The starting design is a 113-residue nanobody bound, in the model, to a DUF4397 domain-containing protein from Chlorobiales. Its CDR3 lies across a largely hydrophobic surface, with CDR1, CDR2 and part of the framework touching alongside. All structures here are predictions, and each binding verdict is computed from the modelled interface rather than measured.

Target sequence: MTRLFLYQTIVFSLLGLSWAACGNGLEPDFRAESANARGRFRGTITFRNWPPPVPDSLQPDSLRELLFVVYRTPPSAALFLDPNNLADTIFLRRAFYRPTFQIDREIAAGTYQYVAVAQQFRGFVLDPNNWRPVGVFGGSPSNPTGAPMVIQPNQITTNVDIDVDFWRPLPFPR

Starting nanobody: DVQLVESGGGLVQPGGSLRLSCAASESDFSIYRMAWYRQGPGEQRELVAVINSKGKPNYADSVKGRFTISRDNAKNMVYLLMSNLRPEDTAVYYCNRFLAPPWGQGTQVTVSS

This is the structural model for those sequences.
Amino acid sequence: MTRLFLYQTIVFSLLGLSWAACGNGLEPDFRAESANARGRFRGTITFRNWPPPVPDSLQPDSLRELLFVVYRTPPSAALFLDPNNLADTIFLRRAFYRPTFQIDREIAAGTYQYVAVAQQFRGFVLDPNNWRPVGVFGGSPSNPTGAPMVIQPNQITTNVDIDVDFWRPLPFPR
Amino acid sequence: DVQLVESGGGLVQPGGSLRLSCAASESDFSIYRMAWYRQGPGEQRELVAVINSKGKPNYADSVKGRFTISRDNAKNMVYLLMSNLRPEDTAVYYCNRFLAPPWGQGTQVTVSS
């Protein structure tokens, strides 16, 4: 216990000193991670209970849109279509009726509080009431916001996995 | 990387008309829902109009009846015909796939007497 605690203290002290000494004020550090704070994330969307196929004349209206979305802060239902909070989007039309979809994306470093798959399941695309989450990273009926996705500079965040169940949509965050 | 270039903006008097154009370089353009957004001075970006892959449009309430979105999938083009323009339509207009950051440079529309 005591040796592990001292080791952790020394590591934090060294990291703190290194950070404080990073900017000498005379020349900027041109290391890629400091100039372009970007990372990557990877994961799998797994789909269950796809809506049944409909005649071709109706098929766009049955699965009118399906999006993987990354939000900086959790959107309410009324603000889901607000583009100002949205950090990334994947159009899942190529994933229709497949068992899985693989995510591999670059994004600015930071914390993203809501990572979800959302479905337009009816009506006008511009009416937020016609959209519902159908899977949320780290989400459940008791935790509809899910877990944050943390992106570190020049690192890969793995296991950003989302279970989509079209029979069990989730509410939007409150 | 998707390249989207907006054009057709300019200065127009109230009640006037403009047609904005958007050239897309994406090979799968025809399958995506396309949208026009705008950002006025000191305002946040807002959705103006959206058009699905089959050409069915939807509009924000503020522009319904005055603006017309259209597309030409053979030319990878999206258009916004703006009629009966008002000073509050003054904004930078952006073309993109629906809800798809990041944003391009846009095209400036200024409605002023």

Numbering is sequential along each chain, not by an antibody scheme, and every substitution is in the nanobody. Its Phe98 and Leu99 cover a target patch that includes Leu67, Leu81, Leu86 and Trp131, while Asn58 meets the target loop from Phe124 to Leu126. The nanobody's Arg33 and Asp28 form salt bridges with target Glu65 and Arg94, respectively.

## Round 1: positions 28 and 59

Changing aspartate 28 to lysine and tyrosine 59 to methionine is expected to hurt. The salt bridge with target Arg94 gives way to two neighbouring positive charges, a plausible cost. Met59 also loses the tyrosine's faint contact with target Leu126.

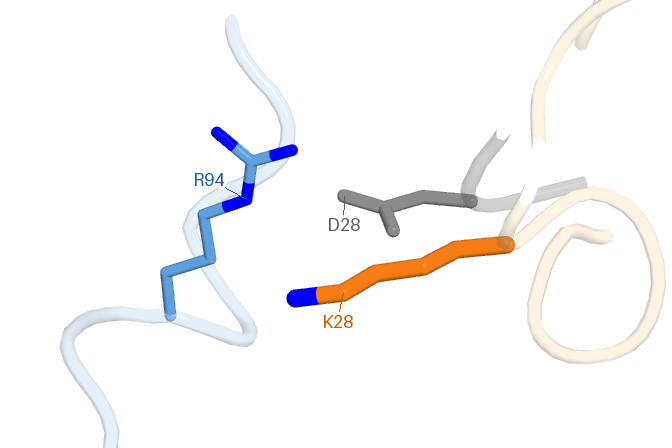
Aspartate 28 to lysine beside target Arg94, with the old side chain gray, the new one orange and the target blue. Here and below, any dashes link polar atoms that lie close in one sampled model; only those that persist from model to model count as bonds in the text.

## Round 2: positions 58 and 98

Asparagine 58 to isoleucine with phenylalanine 98 to glutamate has a strongly negative predicted effect. No reliable binding pose emerges. Phe98 sits against target Leu67, Leu81, Val125 and Trp131, where burying a charge is probably costly, though Ile58 may contribute.

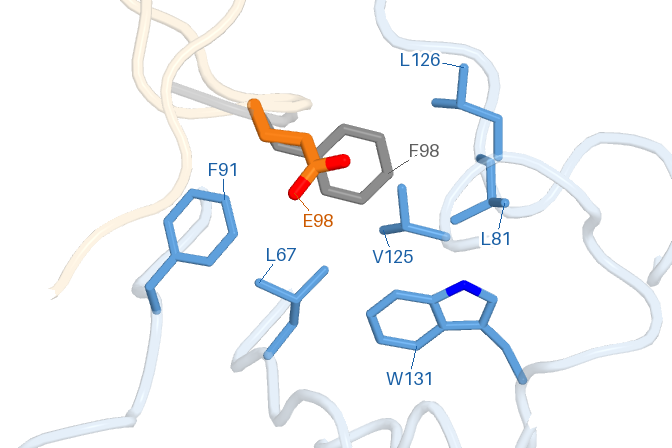
Phenylalanine 98 to glutamate among target Leu67, Leu81, Val125 and Trp131.

## Round 3: positions 52 and 58

With asparagine 52 to aspartate and asparagine 58 to glutamate, the nanobody is expected to be a stronger binder. Glu58 keeps the packing against target Phe124, Val125 and Leu126 and adds hydrogen bonds to the backbone of the latter two, perhaps through its longer reach. Position 52 makes no lasting contact either way. Both substitutions enter the running best.

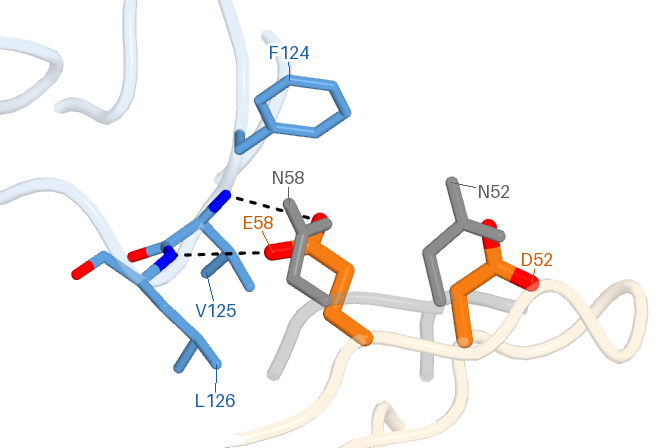
Asparagine 58 to glutamate and asparagine 52 to aspartate, with target Phe124, Val125 and Leu126.

## Round 4: positions 59, 97, 100 and 101

Tyrosine 59 to lysine, arginine 97 to lysine, alanine 100 to tyrosine and proline 101 to leucine are together expected to hurt. Positions 97 and 100 still meet target Phe91, and 59 still grazes target Leu126. However, position 101 loses target Asp88, and Glu58 loses its packing and hydrogen bond with target Leu126, suggesting a shifted fit.

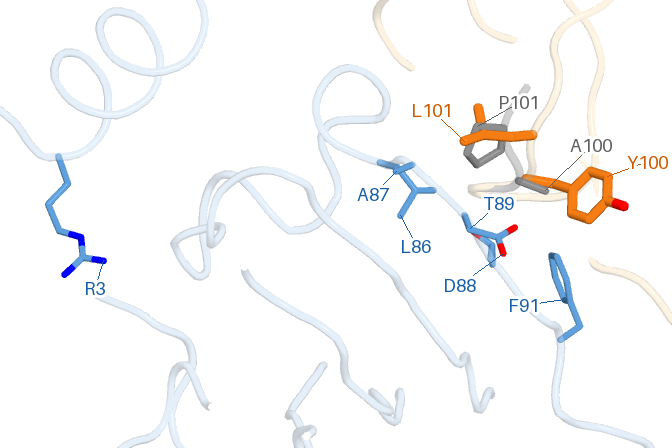
Proline 101 to leucine and alanine 100 to tyrosine, near target Leu86, Ala87, Asp88 and Phe91.

## Round 5: positions 32, 57, 100 and 101

For tyrosine 32 to phenylalanine, proline 57 to serine, alanine 100 to glycine and proline 101 to leucine, the predicted effect is positive. Phe32 keeps target Phe91, Leu101 keeps target Leu86, Ala87 and Asp88, and position 57 stays out of contact. Gly100 only brushes target Phe91, but neighbouring Leu99 gains target Leu67, so a more flexible loop may settle better. All four are carried forward, with credit unresolved.

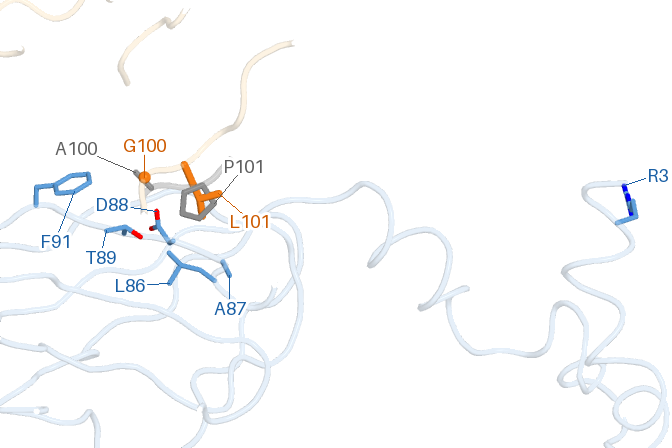
Proline 101 to leucine and alanine 100 to glycine, near target Leu86, Ala87, Asp88 and Phe91.

## Round 6: positions 28 and 100

Taking aspartate 28 to isoleucine and glycine 100 to tryptophan is expected to hurt badly. The model cannot place this variant with confidence. Isoleucine cannot form the salt bridge with target Arg94, and tryptophan may crowd the loop beside target Phe91.

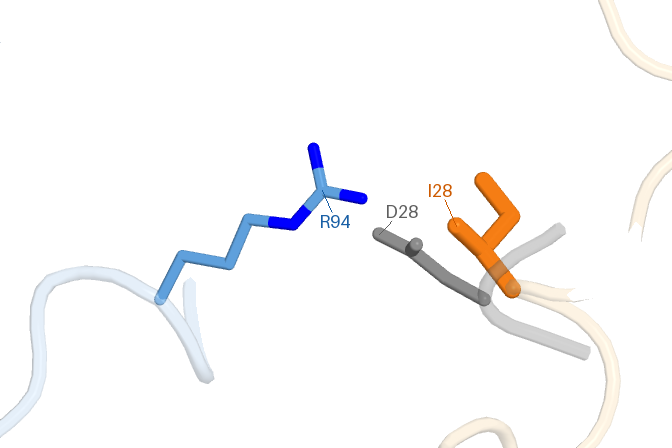
Aspartate 28 to isoleucine near target Arg94, overlaid on the earlier design's pose.

## Round 7: positions 33, 52, 58 and 100

Arginine 33 to threonine, aspartate 52 to asparagine, glutamate 58 to glutamine and glycine 100 to serine give what is expected to be a weaker binder. Thr33 offers target Glu65 only a hydrogen bond and loses target Gln120 and Val125. Gln58 also loses target Val125, including the backbone bond. Ser100 merely grazes the target, and Asn52 makes no steady contact. Lys56 gains target Phe124, but the losses appear to outweigh it.

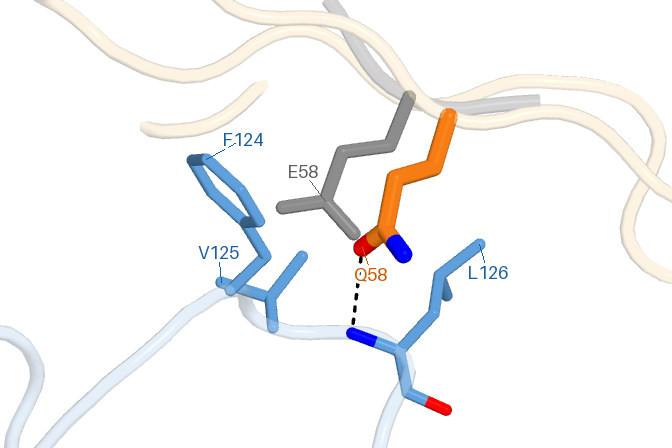
Glutamate 58 to glutamine beside target Phe124, Val125 and Leu126.

## Round 8: positions 99 and 101

The predicted effect of leucine 99 to tryptophan with leucine 101 to methionine is strongly negative. Trp99 reaches further, adding target Phe80, Asp82 and Pro83 and a hydrogen bond to Tyr71, while Met101 loses target Leu86 and Asp88. The large ring may displace the end of the loop; extra contacts do not guarantee a better fit.

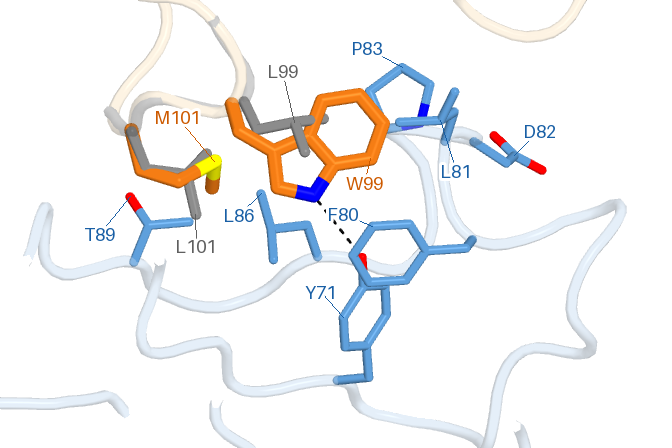
Leucine 99 to tryptophan and leucine 101 to methionine, with target Tyr71, Phe80, Leu81 and Leu86.

## Round 9: positions 59 and 100

Tyrosine 59 to phenylalanine plus glycine 100 to histidine is expected to hurt. Position 59 remains marginal. His100 rests on target Phe91, but Leu99 loses target Leu67, and Leu101 loses target Leu86 and Asp88. A side chain at 100 may cost its neighbours more than it earns.

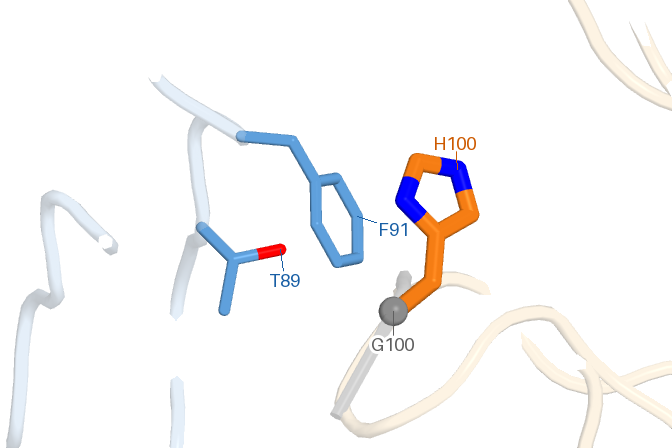
Glycine 100 to histidine near target Thr89 and Phe91.

## Round 10: positions 33, 50, 59 and 97

After arginine 33 to threonine, valine 50 to lysine, tyrosine 59 to phenylalanine and arginine 97 to glutamine, the design is expected to be a much weaker binder. Its placement is uncertain. Removing the salt bridge to target Glu65 and putting a charge where Val50 meets target Val125 and Leu126 are both plausible causes.

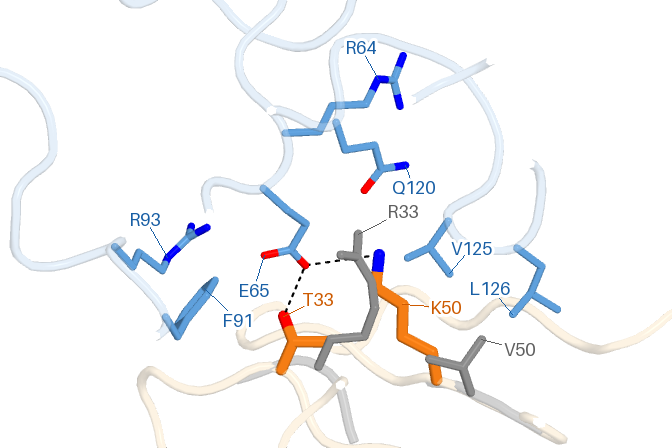
Arginine 33 to threonine and valine 50 to lysine, with target Glu65, Gln120, Val125 and Leu126.

## Round 11: positions 98 and 99

Phenylalanine 98 to tryptophan and leucine 99 to isoleucine have a large negative predicted effect. No dependable pose is found. Both stay hydrophobic, so a wider ring and an earlier branch may simply be the wrong shapes around target Leu81.

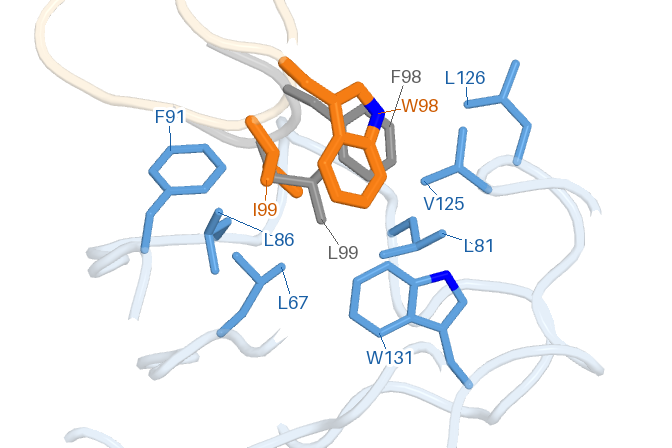
Phenylalanine 98 to tryptophan and leucine 99 to isoleucine, among target Leu67, Leu81, Leu86 and Trp131.

## Round 12: positions 31 and 101

Pairing isoleucine 31 to arginine with leucine 101 to lysine is expected to hurt severely. The model settles on no convincing arrangement. Lysine may suit the nonpolar contacts with target Leu86 and Ala87 poorly, despite nearby Asp88. Position 31 only skims target Arg93 beforehand, leaving its role unclear.

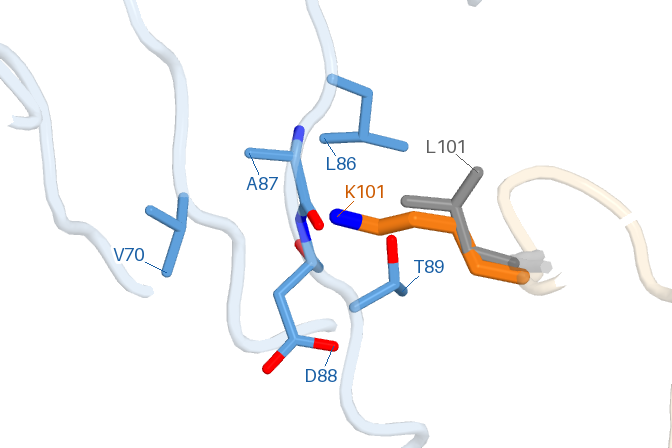
Leucine 101 to lysine near target Leu86, Ala87 and Asp88, overlaid on the earlier design's pose.

## Round 13: positions 59 and 98

For tyrosine 59 to tryptophan and phenylalanine 98 to leucine, the predicted effect is negative. Trp59 stays peripheral. Leu98 keeps target Val125 and Trp131 but loses Leu81, suggesting it underfills the site, even though Leu99 picks up target Phe80.

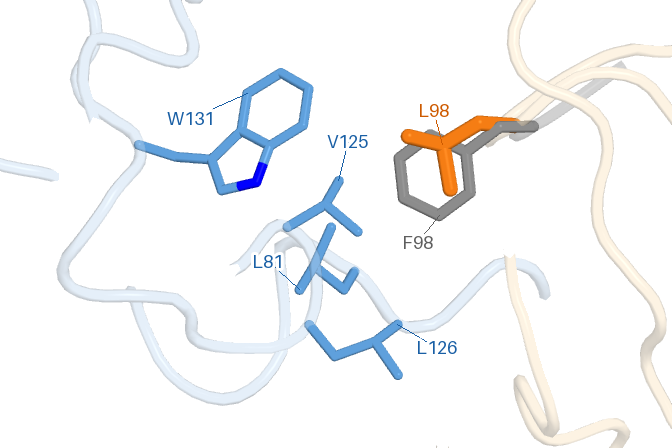
Phenylalanine 98 to leucine, with target Leu81, Val125, Leu126 and Trp131.

## Round 14: positions 59 and 98

Tyrosine 59 to phenylalanine with phenylalanine 98 to tryptophan is expected to yield a far weaker binder. Phe59 changes little at the interface. Trp98 gains target Leu67, but Leu99 loses that same residue and Leu101 loses target Leu86. The bigger ring seems to push its neighbours aside.

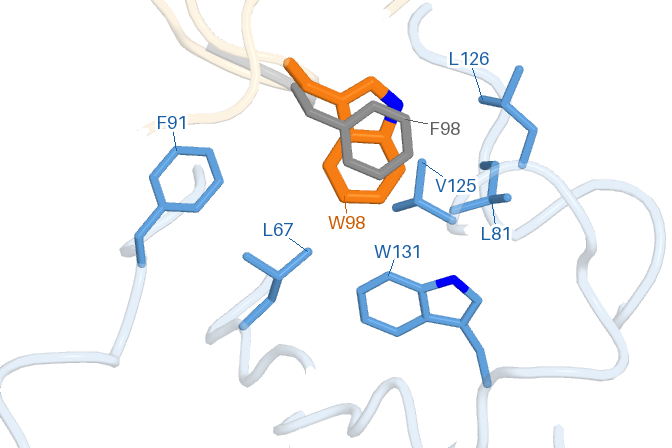
Phenylalanine 98 to tryptophan among target Leu67, Leu81, Val125 and Trp131.

## Round 15: positions 31, 58, 97 and 98

Isoleucine 31 to tyrosine, glutamate 58 to tyrosine, arginine 97 to threonine and phenylalanine 98 to methionine are expected to hurt greatly. No trustworthy pose results, and the cause cannot be isolated. The variant gives up both the carboxylate that bonds to the target's backbone and the ring that meets target Leu81 and Trp131.

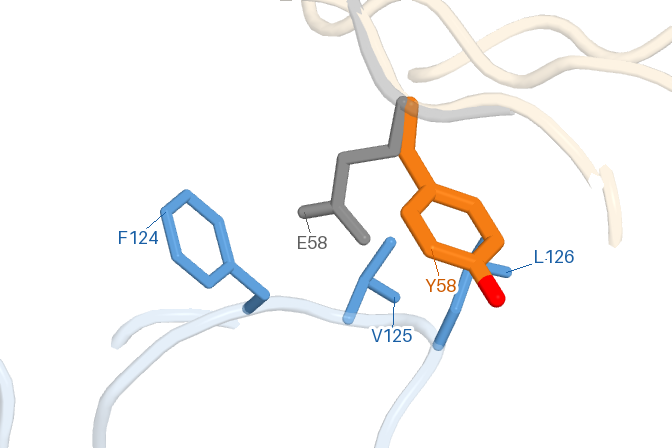
Glutamate 58 to tyrosine beside target Phe124, Val125 and Leu126, overlaid on the earlier design's pose.

## Round 16: positions 31 and 99

Changing isoleucine 31 to lysine and leucine 99 to phenylalanine is expected to help. Phe99 keeps the leucine's contacts, including the backbone hydrogen bond to target Thr89, and adds target Phe80 and Trp131, the latter lost by Phe98. Its ring may fill the patch without tryptophan's excess bulk. Lys31 makes a backbone hydrogen bond with target Arg93, and Lys56 gains target Phe124, while Asp28 loses its salt bridge. Both substitutions are kept.

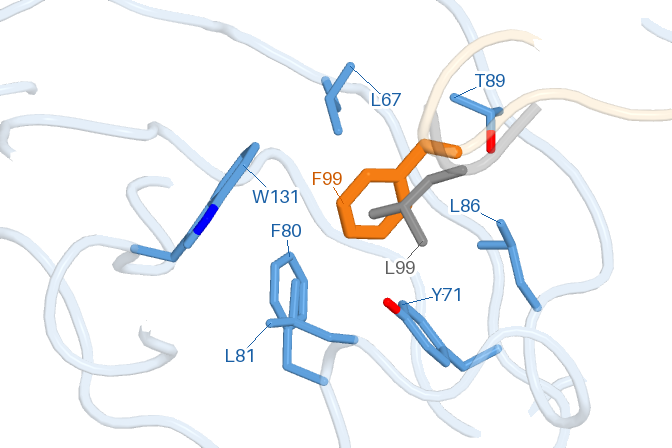
Leucine 99 to phenylalanine among target Leu67, Phe80, Leu81, Leu86 and Trp131.

The best design overall combines the substitutions from rounds 3, 5 and 16. It has a confidently modelled interface and is expected to be a much stronger binder than the start.

Final nanobody: DVQLVESGGGLVQPGGSLRLSCAASESDFSKFRMAWYRQGPGEQRELVAVIDSKGKSEYADSVKGRFTISRDNAKNMVYLLMSNLRPEDTAVYYCNRFFGLPWGQGTQVTVSS

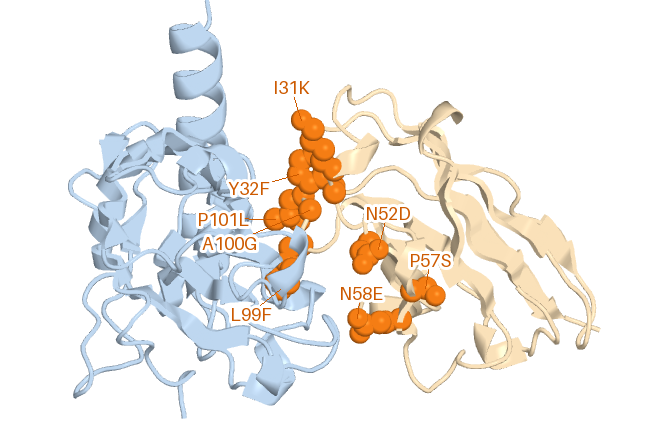
The final complex, with the target pale blue, the nanobody pale orange and side chains that differ from the start as orange spheres.

For this target, the predictions favor a closely fitted hydrophobic CDR3: phenylalanine at 98 and 99, glycine at 100 and leucine at 101. Around it, they favor Arg33 paired with target Glu65, Glu58 bonded to the target backbone at Val125 and Leu126, and nonpolar Val50 against that loop. The nanobody's Phe32 and Arg97 cover target Phe91, while framework Tyr37 and Trp103 retain target Pro83. Asp28's salt bridge appears dispensable, although a positive charge there looks unfavorable.

Because substitutions came in groups, these preferences are inferences. The predictions argue against charges at 50, 98 or 101, tryptophan at 98 or 99, and bulk at 100, especially where a new contact comes at the expense of its neighbours' packing.